The target was the magnesium transporter MgtE intracellular domain-containing protein from Oscillospiraceae.

Target sequence: MDENTKRMMEQLKADPAALRQLMQSRDGQALMQALTRPDNGAGLQRAMQSAMHGDMNVMAELVGRVAQSPEGAALMERVSQRLQK

Starting antibody Fv (each chain numbered sequentially; H: marks heavy, L: light, and target residues have no prefix): VH: DVQLQESGPSLVKPSQTLSLTCSVTGDSITRDDWSWIRKFPGNRLEYMGFVLDKDDIYYNPSLKSRISITRDTSKNQYYLDLNSVTTEDTATYYCANELLDYWGQGTLVTVSA VL: DIVLTQSPATLSVTPGNSVSLSCRASQSVGFLLHWYQQKSHESPRLLIKYANTLVSGIPSRFSGSGSGTDFTLSINSVETEDFGMYFCQQSLNYPLTFGGGTKLEIK

Co-folded model of the target and the binder:
Amino acid sequence: MDENTKRMMEQLKADPAALRQLMQSRDGQALMQALTRPDNGAGLQRAMQSAMHGDMNVMAELVGRVAQSPEGAALMERVSQRLQK
Amino acid sequence: DVQLQESGPSLVKPSQTLSLTCSVTGDSITRDDWSWIRKFPGNRLEYMGFVLDKDDIYYNPSLKSRISITRDTSKNQYYLDLNSVTTEDTATYYCANELLDYWGQGTLVTVSA
Amino acid sequence: DIVLTQSPATLSVTPGNSVSLSCRASQSVGFLLHWYQQKSHESPRLLIKYANTLVSGIPSRFSGSGSGTDFTLSINSVETEDFGMYFCQQSLNYPLTFGGGTKLEIK
């Protein structure tokens, strides 16, 4: 899993307000679309369920696949920069 | 429900500063990024920029140092200042939220001697 | 800047017929492409977001398709209230950019 992705996931896990704000933002909404579109959300649902049981590897793999596209990479970079502020 | 309304002069002389206000009702401006967009005669739309706070501002490079977007959270308003205008800045100016799904009604600003 | 090219510039149609409007991007924008309608003396109205997602409250005769560089807005059985300007907009890169528009007018 990419180091930036791990840092971002831990930051959001620790800050519910930041997660809520991200989910309402342009880039957050676009990222959610990227995570759900391949299988109508099935993979994201599995990843969220695994995360609830402490296993973040499924989510990290899903996010990593999205980040491999040019549009996904651009979205992840902007989200990372917003969270560092 | 969120509503946006532009206000300001409808006529500005060349070389002056165009100053517009967007008044937001139905939500606090601290909960979103707020944008300015303009539409020229001939139906060309141009994204001008947004403001979130002092450190999270974007200006379209086409406007360079001429543009300033600021906000006043106590009045729930944000502002556009466009310096050194010419007749080519004649347009309808819109304010909008970050997702561009809530727009003001627009205000026509004519730049003319 | 990402340039969005819309065609045709003007599309004349008899109400009841179906039409398709094209938007082509100068580089891939993935699915980050949105469609707006603007009638005379009104603000832009979001119709379709993320290439193919119909916005709540928009009639189901509107639909969107495409990804990457080629996108289409389709209107099945055009109604008289549908005449006006249609713009595409990309949200992948700043500045956000709009297409030049397609005017849908009565034939």

All structures and binding outcomes below were computational predictions, and none was measured.

## Trial 1: H:D33E and L:Y50W

H:Asp33 in CDR-H1 formed a salt bridge with Arg82, while L:Tyr50 in CDR-L2 lay against Gln29, Ala30 and Gln33 and made a backbone hydrogen bond to Arg37. Mutating them to glutamate and tryptophan was predicted to help binding, and both mutations were kept.

The salt bridge and hydrogen bond survived, although the Ala30 contact and a hydrogen bond from H:Asp55 to Lys85 were lost. A longer acid or a broader ring may have fitted better, but neither was tested alone.

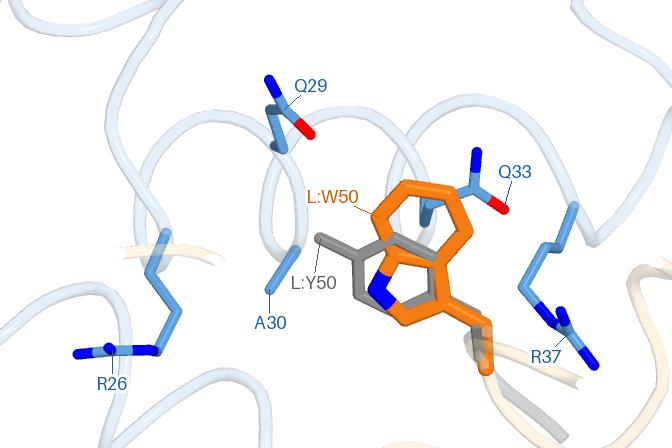
L:Y50W beside Gln29, Ala30, Gln33 and Arg37, with the old side chain gray, the new one orange and target residues blue. Throughout, dashed lines are the polar contacts of just the one model drawn; the text follows the consensus of the predictions, so the two can differ.

## Trial 2: L:L32S

L:Leu32 in CDR-L1, which rested on Leu75, became serine. The variant was predicted to perform on par with the best design so far and was not adopted.

Serine only grazed Ala30, and L:Phe31 lost Ala34. New hydrogen bonds, from L:Ser28 to Glu71 and L:Trp50 to Gln29, may have offset the missing hydrophobic contact.

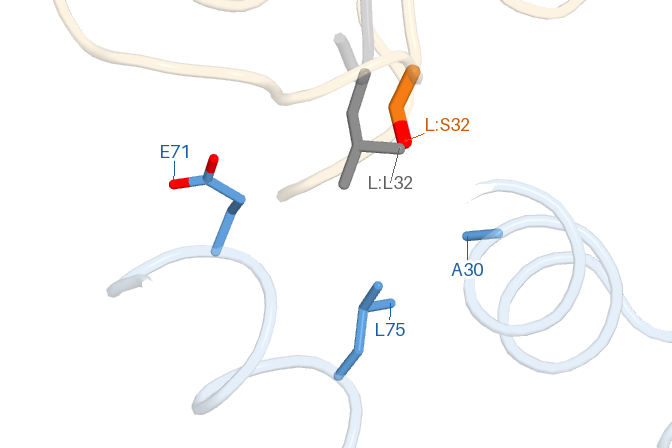
L:L32S with Ala30, Glu71 and Leu75.

## Trial 3: L:W50L

Leucine replaced L:Trp50, which covered Gln29 and Gln33 and made a backbone hydrogen bond to Arg37. The binder was now expected to bind far less readily, so tryptophan stayed.

No reliable pose emerged. Since tyrosine and tryptophan both served here, this stretch of helix probably favored a broad aromatic face.

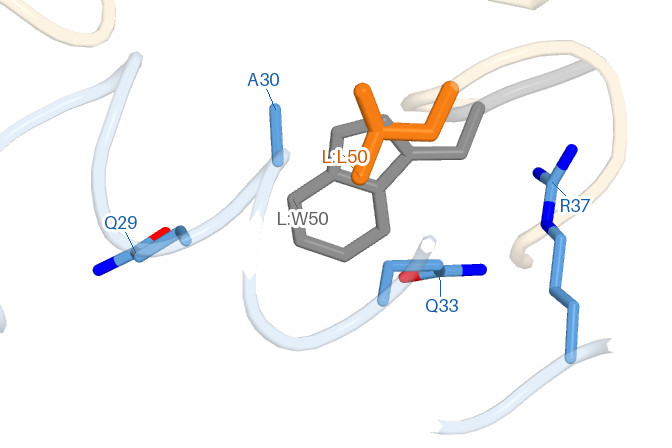
L:W50L with Gln29, Ala30, Gln33 and Arg37.

## Trial 4: L:F31L

L:Phe31 in CDR-L1, lying across Gln33, Ala34 and Arg37, was changed to leucine. The computed verdict was a severely impaired binder, and phenylalanine was retained.

The variant could not be placed with confidence. Leucine is hydrophobic too, which suggested that the ring's size or flatness mattered.

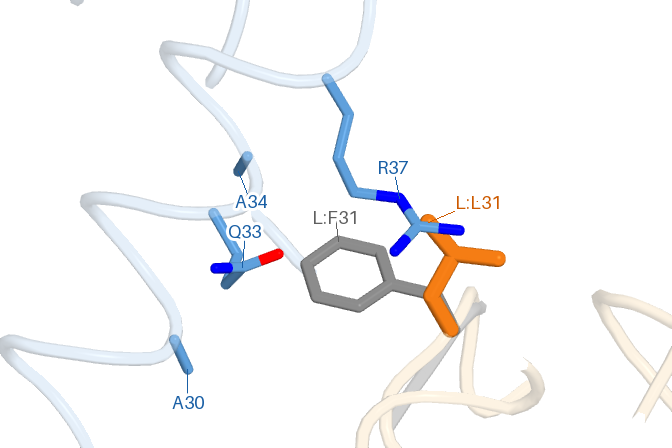
L:F31L, overlaid on the earlier pose, with Gln33, Ala34 and Arg37.

## Trial 5: L:F31S and L:L32F

Serine replaced L:Phe31 at Gln33, Ala34 and Arg37, and phenylalanine replaced L:Leu32 at Leu75. The prediction read as a large loss in affinity, and neither was kept.

There was no dependable pose to inspect. A ring one position along apparently could not substitute for the original, although either mutation could have caused the loss.

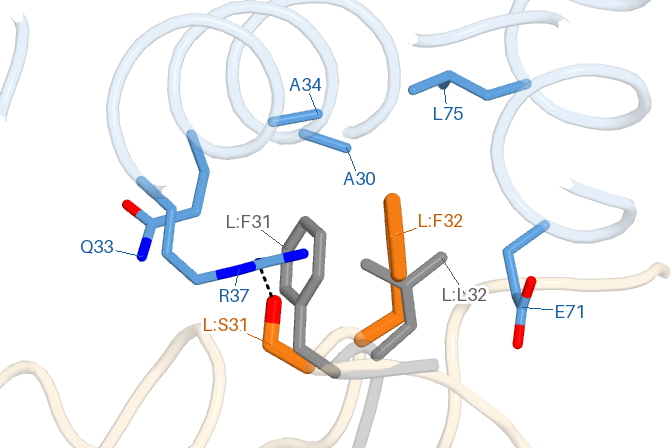
L:F31S and L:L32F with Gln33, Ala34, Arg37 and Leu75.

## Trial 6: L:N52D and L:L92V

L:Asn52 in CDR-L2 brushed Arg37, while L:Leu92 in CDR-L3 contacted Glu71 and made a backbone hydrogen bond to Arg78. Changing them to aspartate and valine left predicted binding about the same, and the pair was set aside.

Aspartate gained a salt bridge with Arg37, and valine preserved both of leucine's interactions. Exposed salt bridges often barely repay the cost of shedding water, which may have applied here.

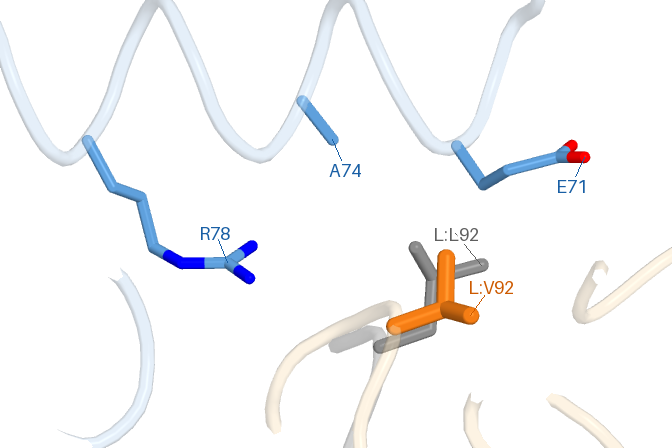
L:L92V with Glu71, Ala74 and Arg78.

## Trial 7: L:L96F

L:Leu96 in CDR-L3, which scarcely reached Arg26, became phenylalanine. The variant was predicted to outperform the best design so far and took its place.

The ring packed against Arg26. Its greater reach probably closed a gap, and aromatic faces pair well with arginine's flat, charged end.

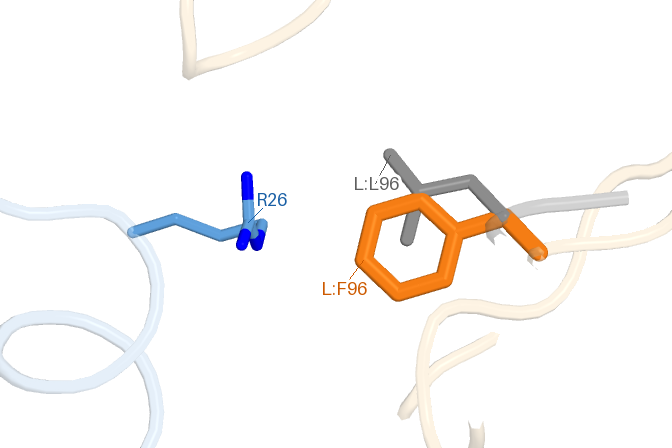
L:L96F with Arg26.

## Trial 8: L:G30L

Leucine replaced L:Gly30, a CDR-L1 residue in marginal contact with Glu71. The modelled binder now bound far less readily, so glycine stayed.

No trustworthy pose was found. A bulky side chain may have crowded the target near Glu71, or the loop may have needed glycine's backbone freedom.

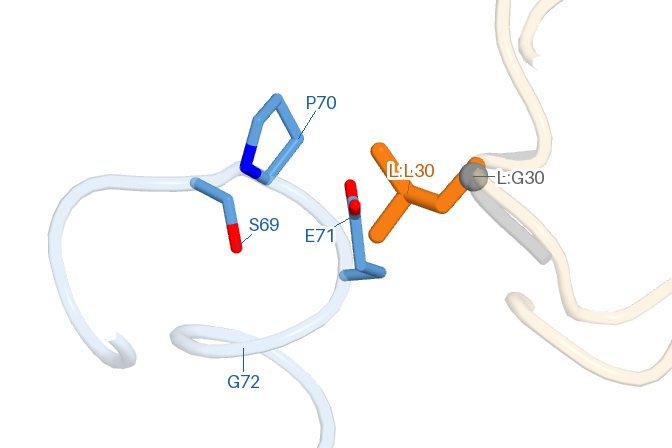
L:G30L, overlaid on the earlier pose, with Ser69, Pro70, Glu71 and Gly72.

## Trial 9: L:L32S

Serine again replaced L:Leu32, which in the design carrying L:Phe96 contacted both Glu71 and Leu75. The predicted verdict was a much poorer binder, and leucine remained.

Serine just reached Ala30. L:Phe31 lost Gln33 and Ala34, and L:Ser91 lost its backbone hydrogen bond to Arg78. Gains elsewhere, including the L:Ser28 bond to Glu71, evidently fell short. The contrast with trial 2 suggested that a mutation's cost depended on the surrounding design.

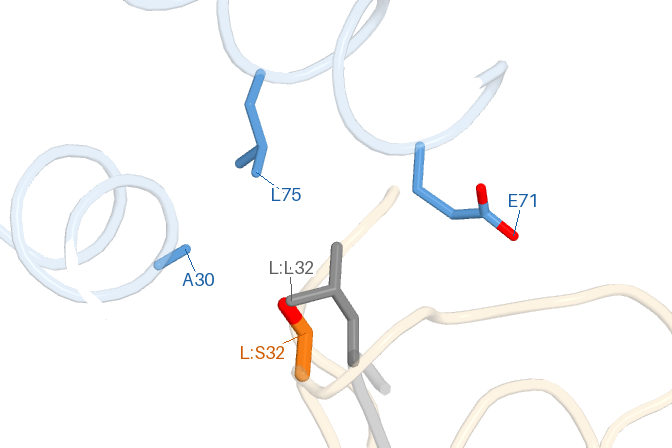
L:L32S near Ala30, Glu71 and Leu75.

## Trial 10: H:L52V

H:Leu52 in CDR-H2, which leaned on Arg82, was shortened to valine. The calculation pointed to a loss in affinity, and the mutation was dropped.

Valine only skimmed Gln21, and H:Glu98 lost its contact with Ser25. The side chain was probably too short to reach Arg82.

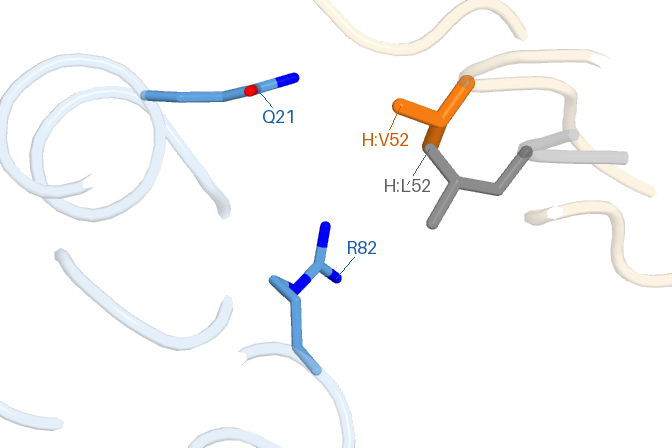
H:L52V with Gln21 and Arg82.

## Trial 11: H:K54D

H:Lys54 in CDR-H2 had no consistent contact with the target. Mutating it to aspartate was predicted to help binding, and the mutation was carried forward.

Aspartate made no lasting contact either, but nearby H:Asp56 now packed against Lys85. Reversing the charge plausibly made the loop more compatible with the positive Arg82 and Lys85.

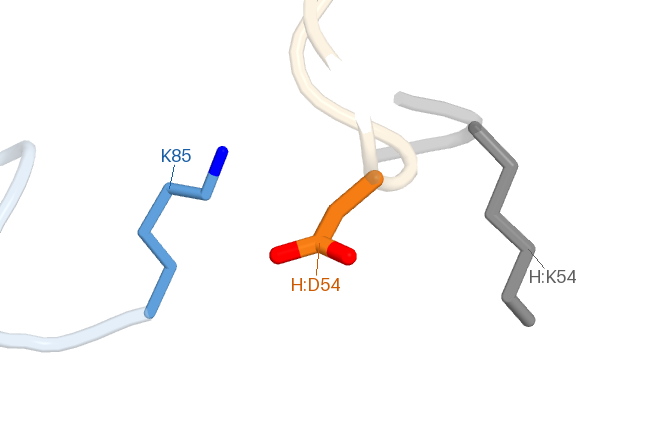
H:K54D with Lys85, the old binder overlaid on the new pose.

## Trial 12: L:G30L

L:Gly30, still at the fringe of Glu71, became leucine in the design carrying H:Asp54. The variant was predicted to perform far worse than the best design so far and was discarded.

Its pose was again uncertain, consistent with a local constraint that the heavy-chain mutation had not relieved.

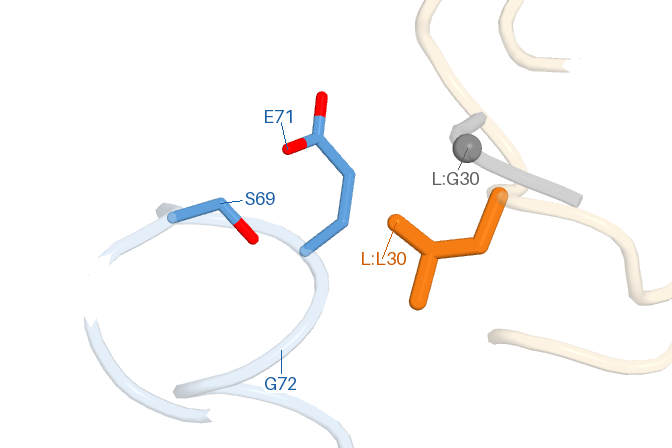
L:G30L with Ser69, Glu71 and Gly72.

## Trial 13: L:G30L and L:N52S

L:Gly30 and L:Asn52, lightly touching Glu71 and Arg37 respectively, became leucine and serine. The binder was now expected to bind much less readily, and both were rejected.

No convincing pose resulted. L:G30L alone had been enough for such a loss, so the serine's own effect remained unknown.

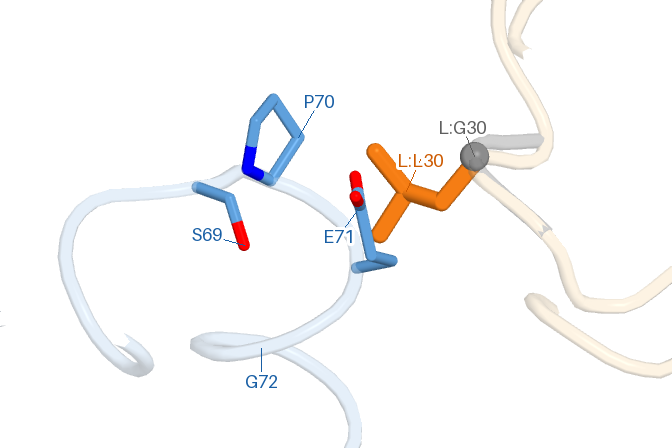
L:G30L, superimposed on the earlier pose, near Ser69, Pro70, Glu71 and Gly72.

## Trial 14: L:L32S

L:Leu32, seated against Glu71 and Leu75, was mutated to serine with H:Asp54 now present. The computed verdict was a greatly impaired binder, and leucine stayed.

Serine barely met Ala30, L:Phe31 lost Glu71, and H:Arg31 lost a backbone hydrogen bond to Arg82. New contacts from L:Ser28 and L:Trp50 apparently could not replace leucine's packing.

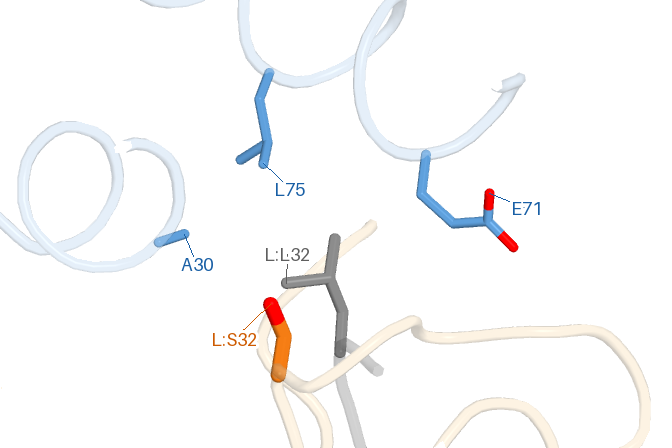
L:L32S beside Ala30, Glu71 and Leu75.

## Trial 15: H:L52W and H:E98S

Tryptophan replaced H:Leu52, by now only brushing Arg82. Serine replaced H:Glu98 in CDR-H3, which contacted Ser25 and Arg26, hydrogen-bonded with Arg26 and formed a salt bridge with Arg82. The prediction indicated a loss in affinity, and neither mutation was kept.

Tryptophan spread over Gln21, Ser25 and Arg82, and H:Asp56 gained a salt bridge to Arg82 as H:Arg31 lost its bond there. Serine retained only packing against Arg26. Losing glutamate's polar interactions may have outweighed the gains, but the mutations were not separated.

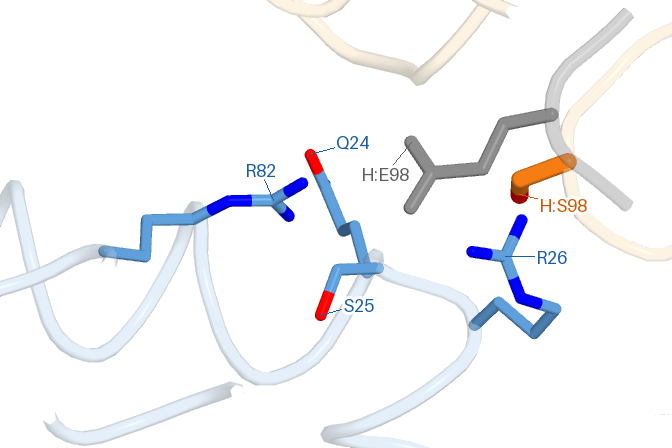
H:E98S with Ser25, Arg26 and Arg82.

## Trial 16: H:D53P and L:L92K

H:Asp53 in CDR-H2 had no stable target contact, while L:Leu92 touched Glu71 and made a backbone hydrogen bond to Arg78. Changing them to proline and lysine was predicted to hurt binding, and the pair was dropped.

Proline reached Gln21, and lysine added Pro70 to leucine's contacts. However, H:Arg31 and H:Glu98 lost their bonds to Arg82, and L:Phe31 lost Glu71. A stiffer loop or a more positive binder could have been responsible.

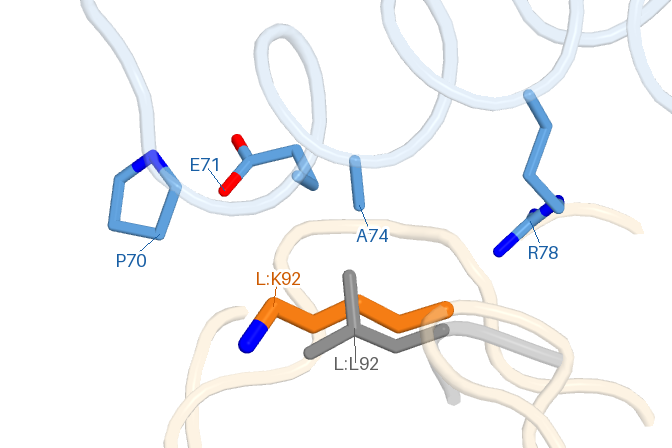
L:L92K with Pro70, Glu71, Ala74 and Arg78.

## The resulting design

The best design overall carried H:D33E, H:K54D, L:Y50W and L:L96F. It was predicted to bind far better than the starting design, with moderate confidence in the modelled interface.

Final sequence: VH: DVQLQESGPSLVKPSQTLSLTCSVTGDSITRDEWSWIRKFPGNRLEYMGFVLDDDDIYYNPSLKSRISITRDTSKNQYYLDLNSVTTEDTATYYCANELLDYWGQGTLVTVSA VL: DIVLTQSPATLSVTPGNSVSLSCRASQSVGFLLHWYQQKSHESPRLLIKWANTLVSGIPSRFSGSGSGTDFTLSINSVETEDFGMYFCQQSLNYPFTFGGGTKLEIK

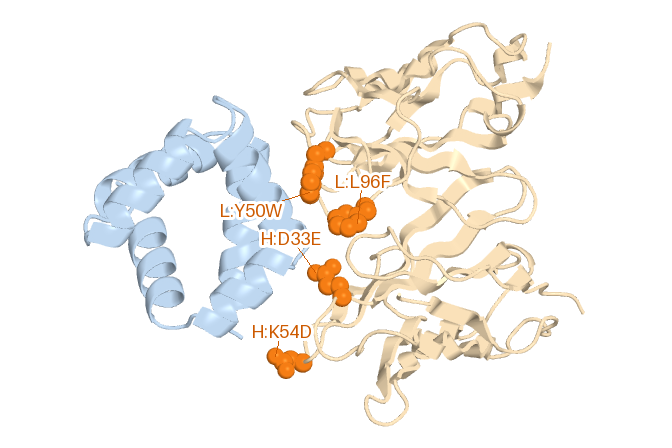
The final complex, with the target pale blue, the binder pale orange and side chains that differ from the start as orange spheres.

The predictions favored aromatic rings at L:31 and L:50, along the target helix from Gln29 to Arg37, and at L:96 against Arg26. They also favored leucine at L:32, against Glu71 and Leu75, and glycine at L:30. Acids at H:33 and H:98 engaged Arg26 and Arg82, while an acid at H:54 seemed to help indirectly. H:Leu99 and L:Tyr94 added contacts with Arg26, and L:Ser91 and L:Leu92 held Arg78 through backbone hydrogen bonds.

The predictions argued against leucine at L:30, L:31 or L:50, valine at H:52, and serine at L:32 once L:Phe96 was present. They also disfavored paired mutations that gained packing at the expense of the existing polar network around Arg26 and Arg82.